# Mutating a minibinder against a Maricaulaceae glyoxalase

The target was a glyoxalase from Maricaulaceae.

Target sequence: MSGAVATFEIHTSDQAASAAFYEAAFGWSFVEHAFGDAVFWEIRTGSDAGAKGRMIKRMGPPPGEGAPVMGAIITVDVADLDAAMAAGLGAGGVEALPKFALPGVGWVGYLKDPDGNVVGLFQKDEGAA

Starting binder sequence: QPPTEREKDILFAFADYMVKFAYANGIKDVHDPENIKLLRRQATKASAEQFGVSEEEVKALFQ

Here is the predicted structure of the unmutated complex.
């Protein structure tokens, strides 16, 4: 019996805007799959490691300013956290929390995507202080 | 000395609490040093409680 995470979902009110953010920040791509009146977008991260994700249409309004974090936060490994944060900000993201060190482990930062979802960024760096 | 696996777990929990408290407190300016001090204090307390260690032990992980 495995407890591995089988998949994750990212919810969107504007797929094109959301996709542009994740493409800029992380180099992801999206593949549309239609089934009847339903649609979802397969997330291509460029890695076979880890769970594969889907982007789906949000049912209901996006979270408002100041809303608590709802659900789990996905944290994405990045090679260059400063570059990934800057790219996300340039593509419609908002800074949720600026970069800070986890000493001896690496650097973390947090963004909101254009739909208000919080996503974490992590750059491994044993020299972080 | 590199952090142990348990110390890494504490540090990642600290990061999680930092962002969760930023939104729970309704902080609008995450670059304000007073806001960052508040978040770090709250994250220290929460991660210490979660792992059954003292706040001083959590603070010691940050040089």
């Amino acid at each position: 019996m495995s407890g591995a995470v089988a998949t994750f979902e990212i919810h969107t009110s504007d797929q094109a805007a959301s996709a542009a953010f994740y493409e800029a920040a992380f180099g992801w791509s999206f593949v549309e799959h239609a089934f009847g009146d339903a649609v979802f977008w397969e997330i291509r991260t460029g890695s076979d490691a880890g769970a594969k994700g889907r982007m789906i249409k949000r049912m209901g309004p996006p979270p408002g300013e100041g809303a608590p974090v709802m659900g789990a936060i996905i944290t994405v490994d990045v090679a260059d956290l400063d570059a990934a944060m800057a790219a996300g900000l340039g593509a419609g993201g908002v800074e949720a929390l600026p970069k800070f060190a986890l000493p001896g482990v690496g650097w973390v930062g947090y963004l909101k995507d254009p739909d208000g979802n919080v996503v974490g960024l992590f750059q491994k760096d044993e020299g972080a202080a | 000395q590199p952090p142990t696996e348990r110390e890494k777990d504490i540090l990642f929990a600290f990061a999680d609490y930092m962002v969760k408290f930023a939104y729970a407190n309704g902080i609008k300016d995450v670059h304000d040093p007073e806001n960052i001090k508040l978040l770090r204090r709250q994250a220290t307390k929460a991660s210490a409680e979660q792992f059954g260690v003292s706040e001083e032990e959590v603070k010691a992980l940050f040089q």

All structures and binding effects described here were computed, and none was measured.

## Around the target's P103 loop

The first design carried F62→L in helix 3 of the binder, where the phenylalanine had rested against target P103. The predicted effect on binding was neutral, and the starting sequence remained the parent. Leucine only grazed P103, which suggested that close packing there contributed little.

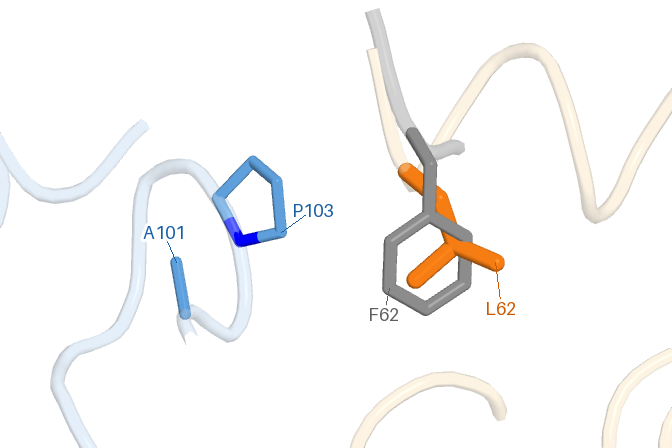
F62→L beside target A101 and P103, with the old side chain in gray, the new one in orange and target residues in blue. In every panel, a dashed line is a polar contact in that particular model; a bond that most other predictions lack is treated as absent in the text.

The second design combined P3→K, in the binder's opening loop, with L11→M in helix 1. The proline had touched target G104, and the leucine target L102 and P103. The expected effect on affinity was beneficial, and this became the parent. K3 hydrogen-bonded to the backbone of target P103 and lay against target V105, while M11 kept the leucine's partners and also reached V105. Farther along the binder, A15 traded target L102 for Y110, D16 met target I73, and M18 left target F100. The new hydrogen bond or the wider packing could have helped, but this design could not separate the two mutations.

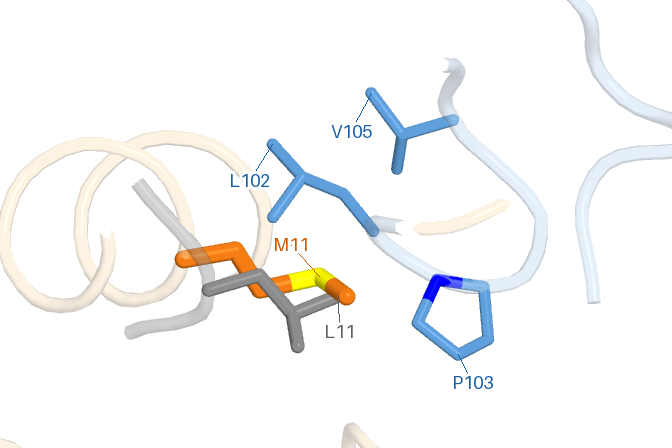
L11→M with target L102, P103 and V105.

## Beside target E95 and P98

H31→Y replaced a binder loop histidine that hydrogen-bonded to target E95 and leaned on both E95 and P98. Per the model, the mutation probably lowered affinity, and it was dropped. Tyrosine kept the same contacts and binder M18 regained target F100, so the contacts did not explain the loss.

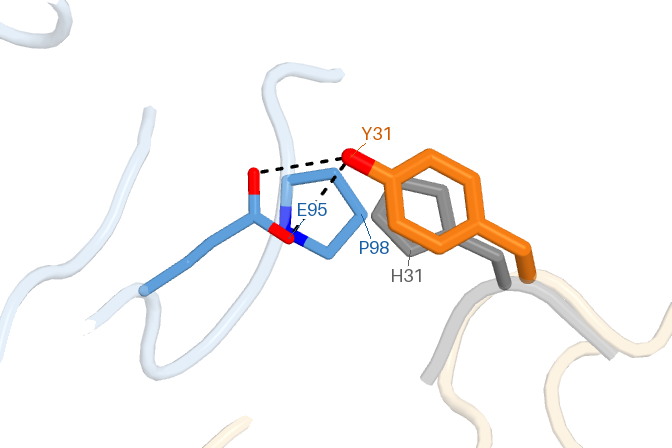
H31→Y with target E95 and P98.

## The target's V69 loop and the binder's helix 3

K20→I changed a lysine in binder helix 1 that lay against target V69. With isoleucine introduced, the prediction was for much looser binding, and the parent stayed. The binder could not be placed reliably on the target, leaving no contacts to interpret. A short, branched hydrocarbon may have lacked the reach and polar tip that this site favored.

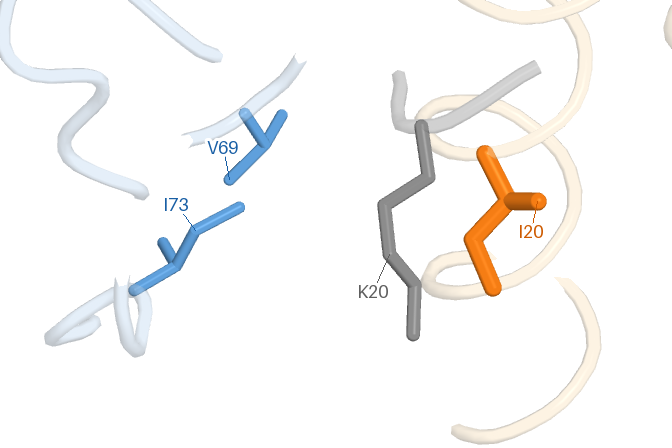
K20→I with target V69 and I73.

K20→R exchanged the same lysine, with its contact to target V69, for arginine. It seemed to enhance predicted affinity and was carried forward. R20 hydrogen-bonded to the backbone of target V69 and G71 and nestled against V69 and I73. Its guanidinium group can donate to several carbonyls at once, which plausibly suited this loop. The gain came even though binder A15 and D16 lost their hydrogen bonds to target Y110, and D16 left I73.

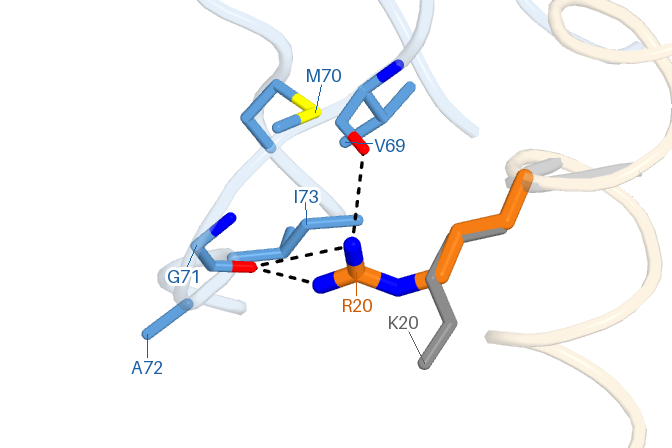
K20→R with the target loop from V69 to I73.

L61→W put a bulky ring in binder helix 3, where leucine had only brushed target P103. The computed effect on binding was negative, so L61 was kept. Tryptophan made no better contact with P103, and binder K3 lost its hydrogen bond to that residue's backbone. The extra bulk may have disturbed this end of the interface, despite added packing by binder F12 and M18.

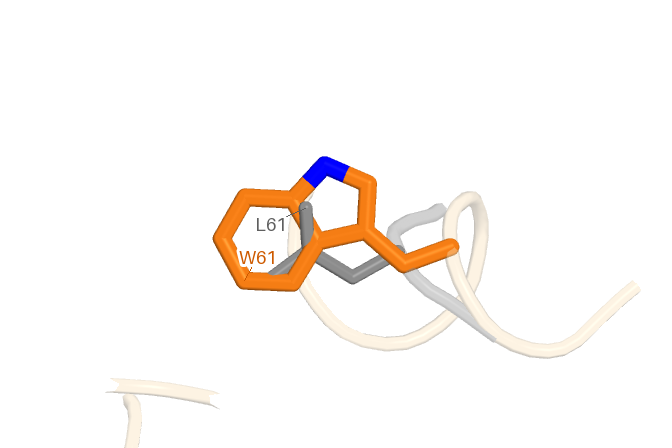
L61→W, with no target residue near enough to be drawn.

R20→L removed the binder arginine that bonded to the backbone of target V69 and G71. The predicted effect on affinity was strongly detrimental, and the parent was unchanged. As with isoleucine, no trustworthy bound arrangement emerged. Leucine is comfortable in helices, so the missing charge and hydrogen-bond donors seemed a likelier cause than poor helix formation.

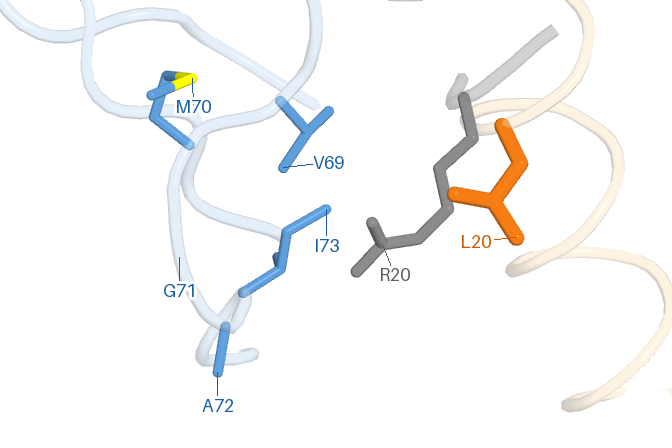
R20→L with target V69, M70, G71, A72 and I73.

The next design paired R20→F with F62→L. In the parent, R20 held the target's V69 loop, and F62 touched target L102 and P103. Per the model, the pair probably lowered affinity a great deal, and neither was kept. F20 found no lasting contact, and L62 only skimmed its partners. Binder K8, A15 and V19 also lost packing, while F12, M18 and V30 gained some. Since F62→L alone had been neutral earlier, the loss of arginine was the likelier cause.

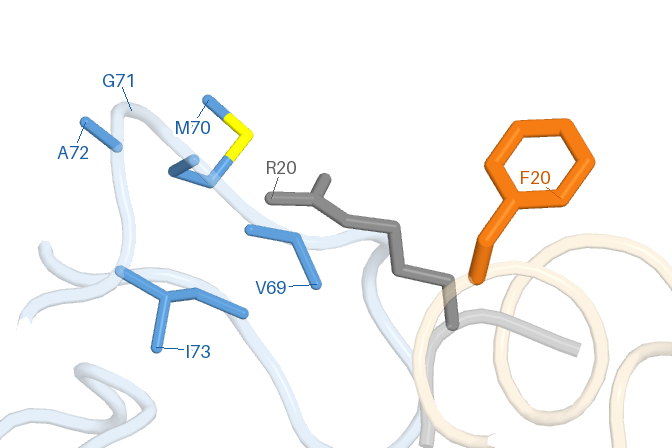
R20→F beside target residues V69 through I73.

R20→Q placed a neutral amide where arginine had bonded to the backbone of target V69 and G71 and touched I73. Introducing it gave far looser modelled binding, and R20 stayed. Glutamine made only glancing contact with V69 and formed none of those bonds. Polarity alone was apparently insufficient without the length or the positive charge.

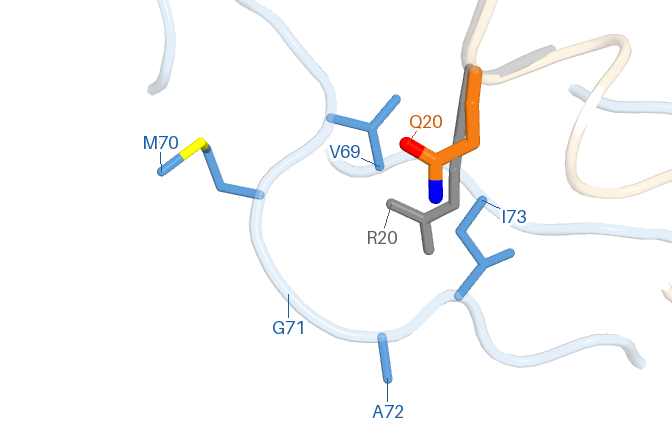
R20→Q with the target's V69 to I73 loop.

## Along target F100 to V105

F62→L was then tried alone on the R20 parent, in which the ring contacted target L102 and P103. It seemed to leave predicted affinity intact, and the parent kept F62. Leucine made only faint contact with both, while binder A15 regained a backbone hydrogen bond to target Y110 and M18 met target F100. This strengthened the inference that R20→F had caused the double mutant's large loss.

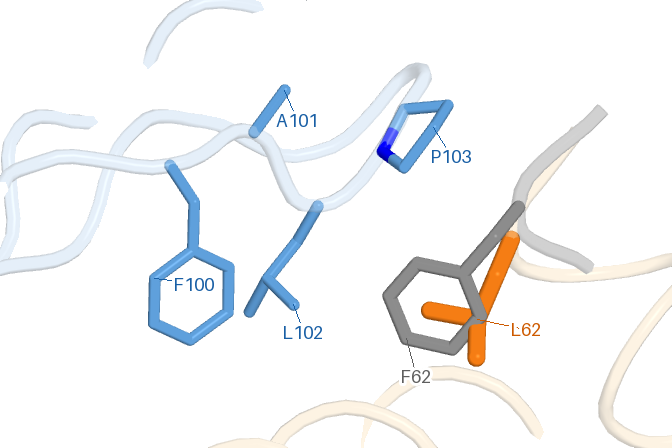
F62→L with target F100, A101, L102 and P103.

M11→L restored the binder's original leucine, replacing a methionine that spanned target L102, P103 and V105. The predicted effect on binding was neutral, and M11 was retained. Leucine reached only L102, but binder F12 picked up V105, perhaps compensating. Binder R20 also lost its hydrogen bond to target V69 without evident cost. The result hinted that P3→K had supplied more of the earlier gain, although the parent had changed since then.

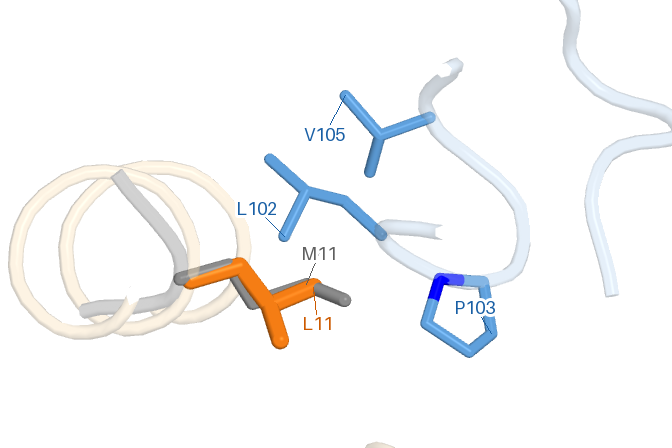
M11→L with target L102, P103 and V105.

F14→I removed a ring in binder helix 1 that sat against target F100. The expected effect on affinity was detrimental, and the mutation was discarded. Isoleucine scarcely reached F100. Binder R20 again lost its bond to target V69, but that had been tolerated in the previous design, so lost aromatic packing was the more plausible reason.

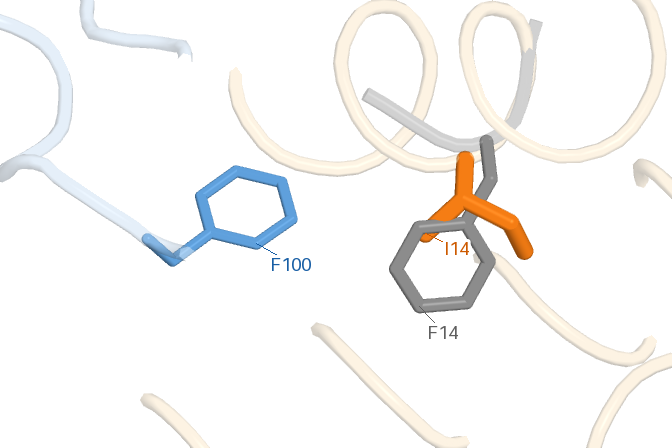
F14→I with target F100.

## Between the target's E95 strand and V69 loop

A22→R lengthened a residue in binder helix 1 that had made no consistent contact with the target. Per the model, it probably boosted affinity greatly, and this design became the parent. R22 hydrogen-bonded to the backbone of target E95 and A96, and binder F12 gained target V105, with no contacts lost. Arginine probably bridged a gap to free carbonyls on the strand, and the acidic E95 side chain may also have favored a nearby positive charge.

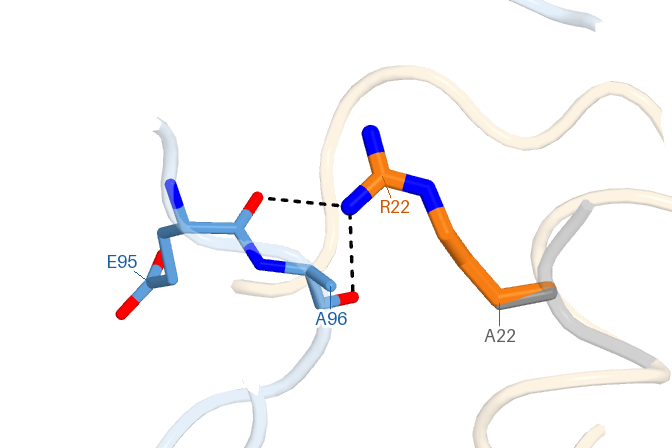
A22→R with target E95 and A96.

R22→L and Y23→T came together. The arginine had bonded to the backbone of target E95 and A96, and the tyrosine had touched target G66, V69, A96 and K112. With both introduced, predicted binding was much looser, and the parent stood. L22 only brushed target A96 and L97, and T23 contacted just target P68. Binder V19 and H31 lost some packing as well. Both the missing hydrogen bonds and the missing ring could have mattered, and their shares were unresolved.

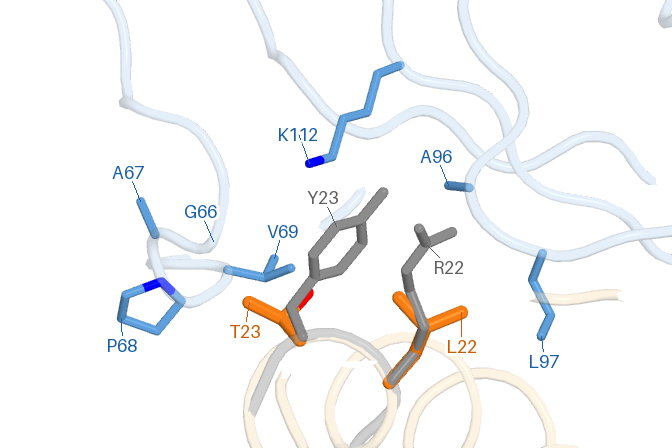
R22→L and Y23→T with target G66 to V69, A96, L97 and K112.

R20→Y substituted tyrosine for the binder arginine that bonded to target V69 and G71. It seemed to diminish computed affinity and was not adopted. Y20 hardly met V69, and binder Y23 lost its contact there, although D16 gained a hydrogen bond to target Y110 and V19 reached target V118. A hydroxyl on a rigid ring apparently could not replace a flexible, charged donor.

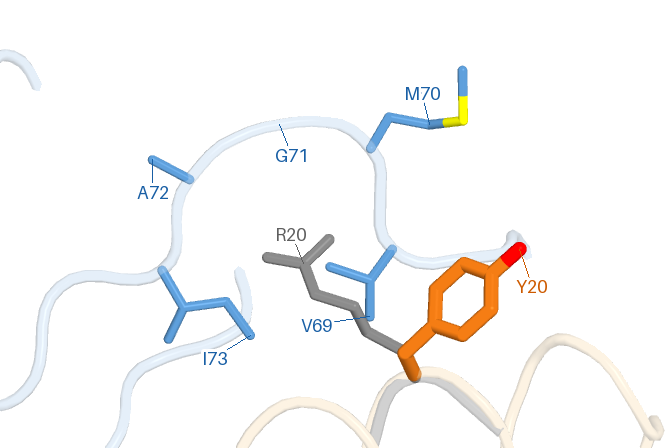
R20→Y with target residues V69 through I73.

## At target F100

F14→Y added a hydroxyl to the binder ring that rested on target F100. The predicted effect on binding was neutral, and F14 stayed. Tyrosine preserved the F100 contact. Taken with the isoleucine result, this suggested that the aromatic ring mattered and the hydroxyl added little.

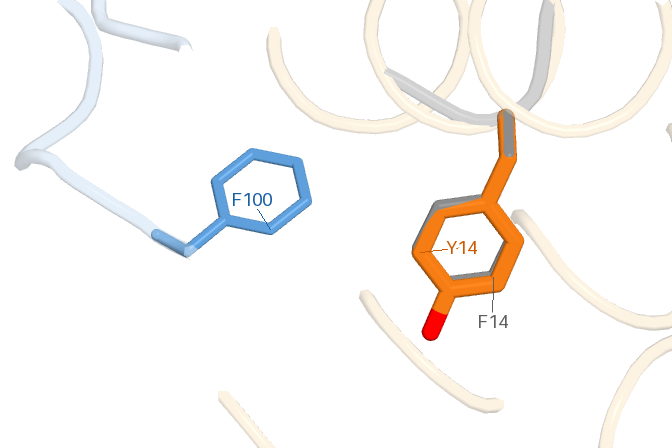
F14→Y with target F100.

## The whole interface

The best design carried P3→K, L11→M, K20→R and A22→R. It was predicted to bind far better than the starting sequence, and its interface was modelled with confidence.

Final binder sequence: QPKTEREKDIMFAFADYMVRFRYANGIKDVHDPENIKLLRRQATKASAEQFGVSEEEVKALFQ

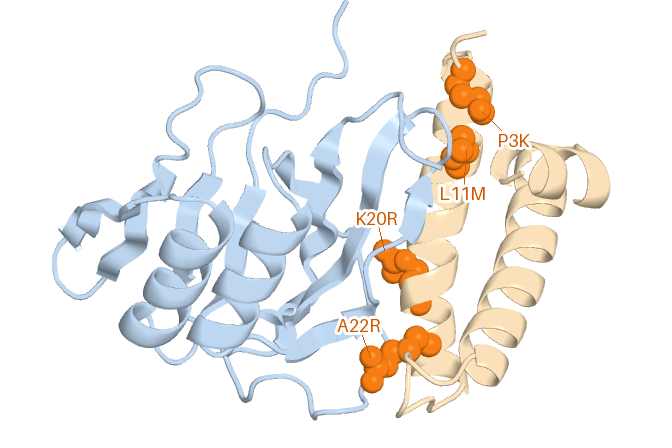
The final complex, with the target in pale blue, the binder in pale orange and the side chains that differ from the start as orange spheres.

The predictions favored a binder helix with a hydrophobic face and long, positively charged side chains that reached the target's backbone. Binder M11, F12, F14, A15, M18 and V19 covered the target surface around L97, F100, L102, V105 and Y110. The clearest preferences were for arginine at binder position 20, bonding to target V69 and G71, and at position 22, bonding to target E95 and A96. Lysine at position 3 and tyrosine at position 23 also looked useful, though neither was tested alone.

Binder position 14 favored an aromatic ring, either phenylalanine or tyrosine, whereas positions 11 and 62 tolerated leucine. The predictions argued against aliphatic, aromatic or neutral amide side chains at position 20, and against replacing R22 and Y23 together with leucine and threonine. They also disfavored isoleucine at 14, tyrosine at 31 and tryptophan at 61.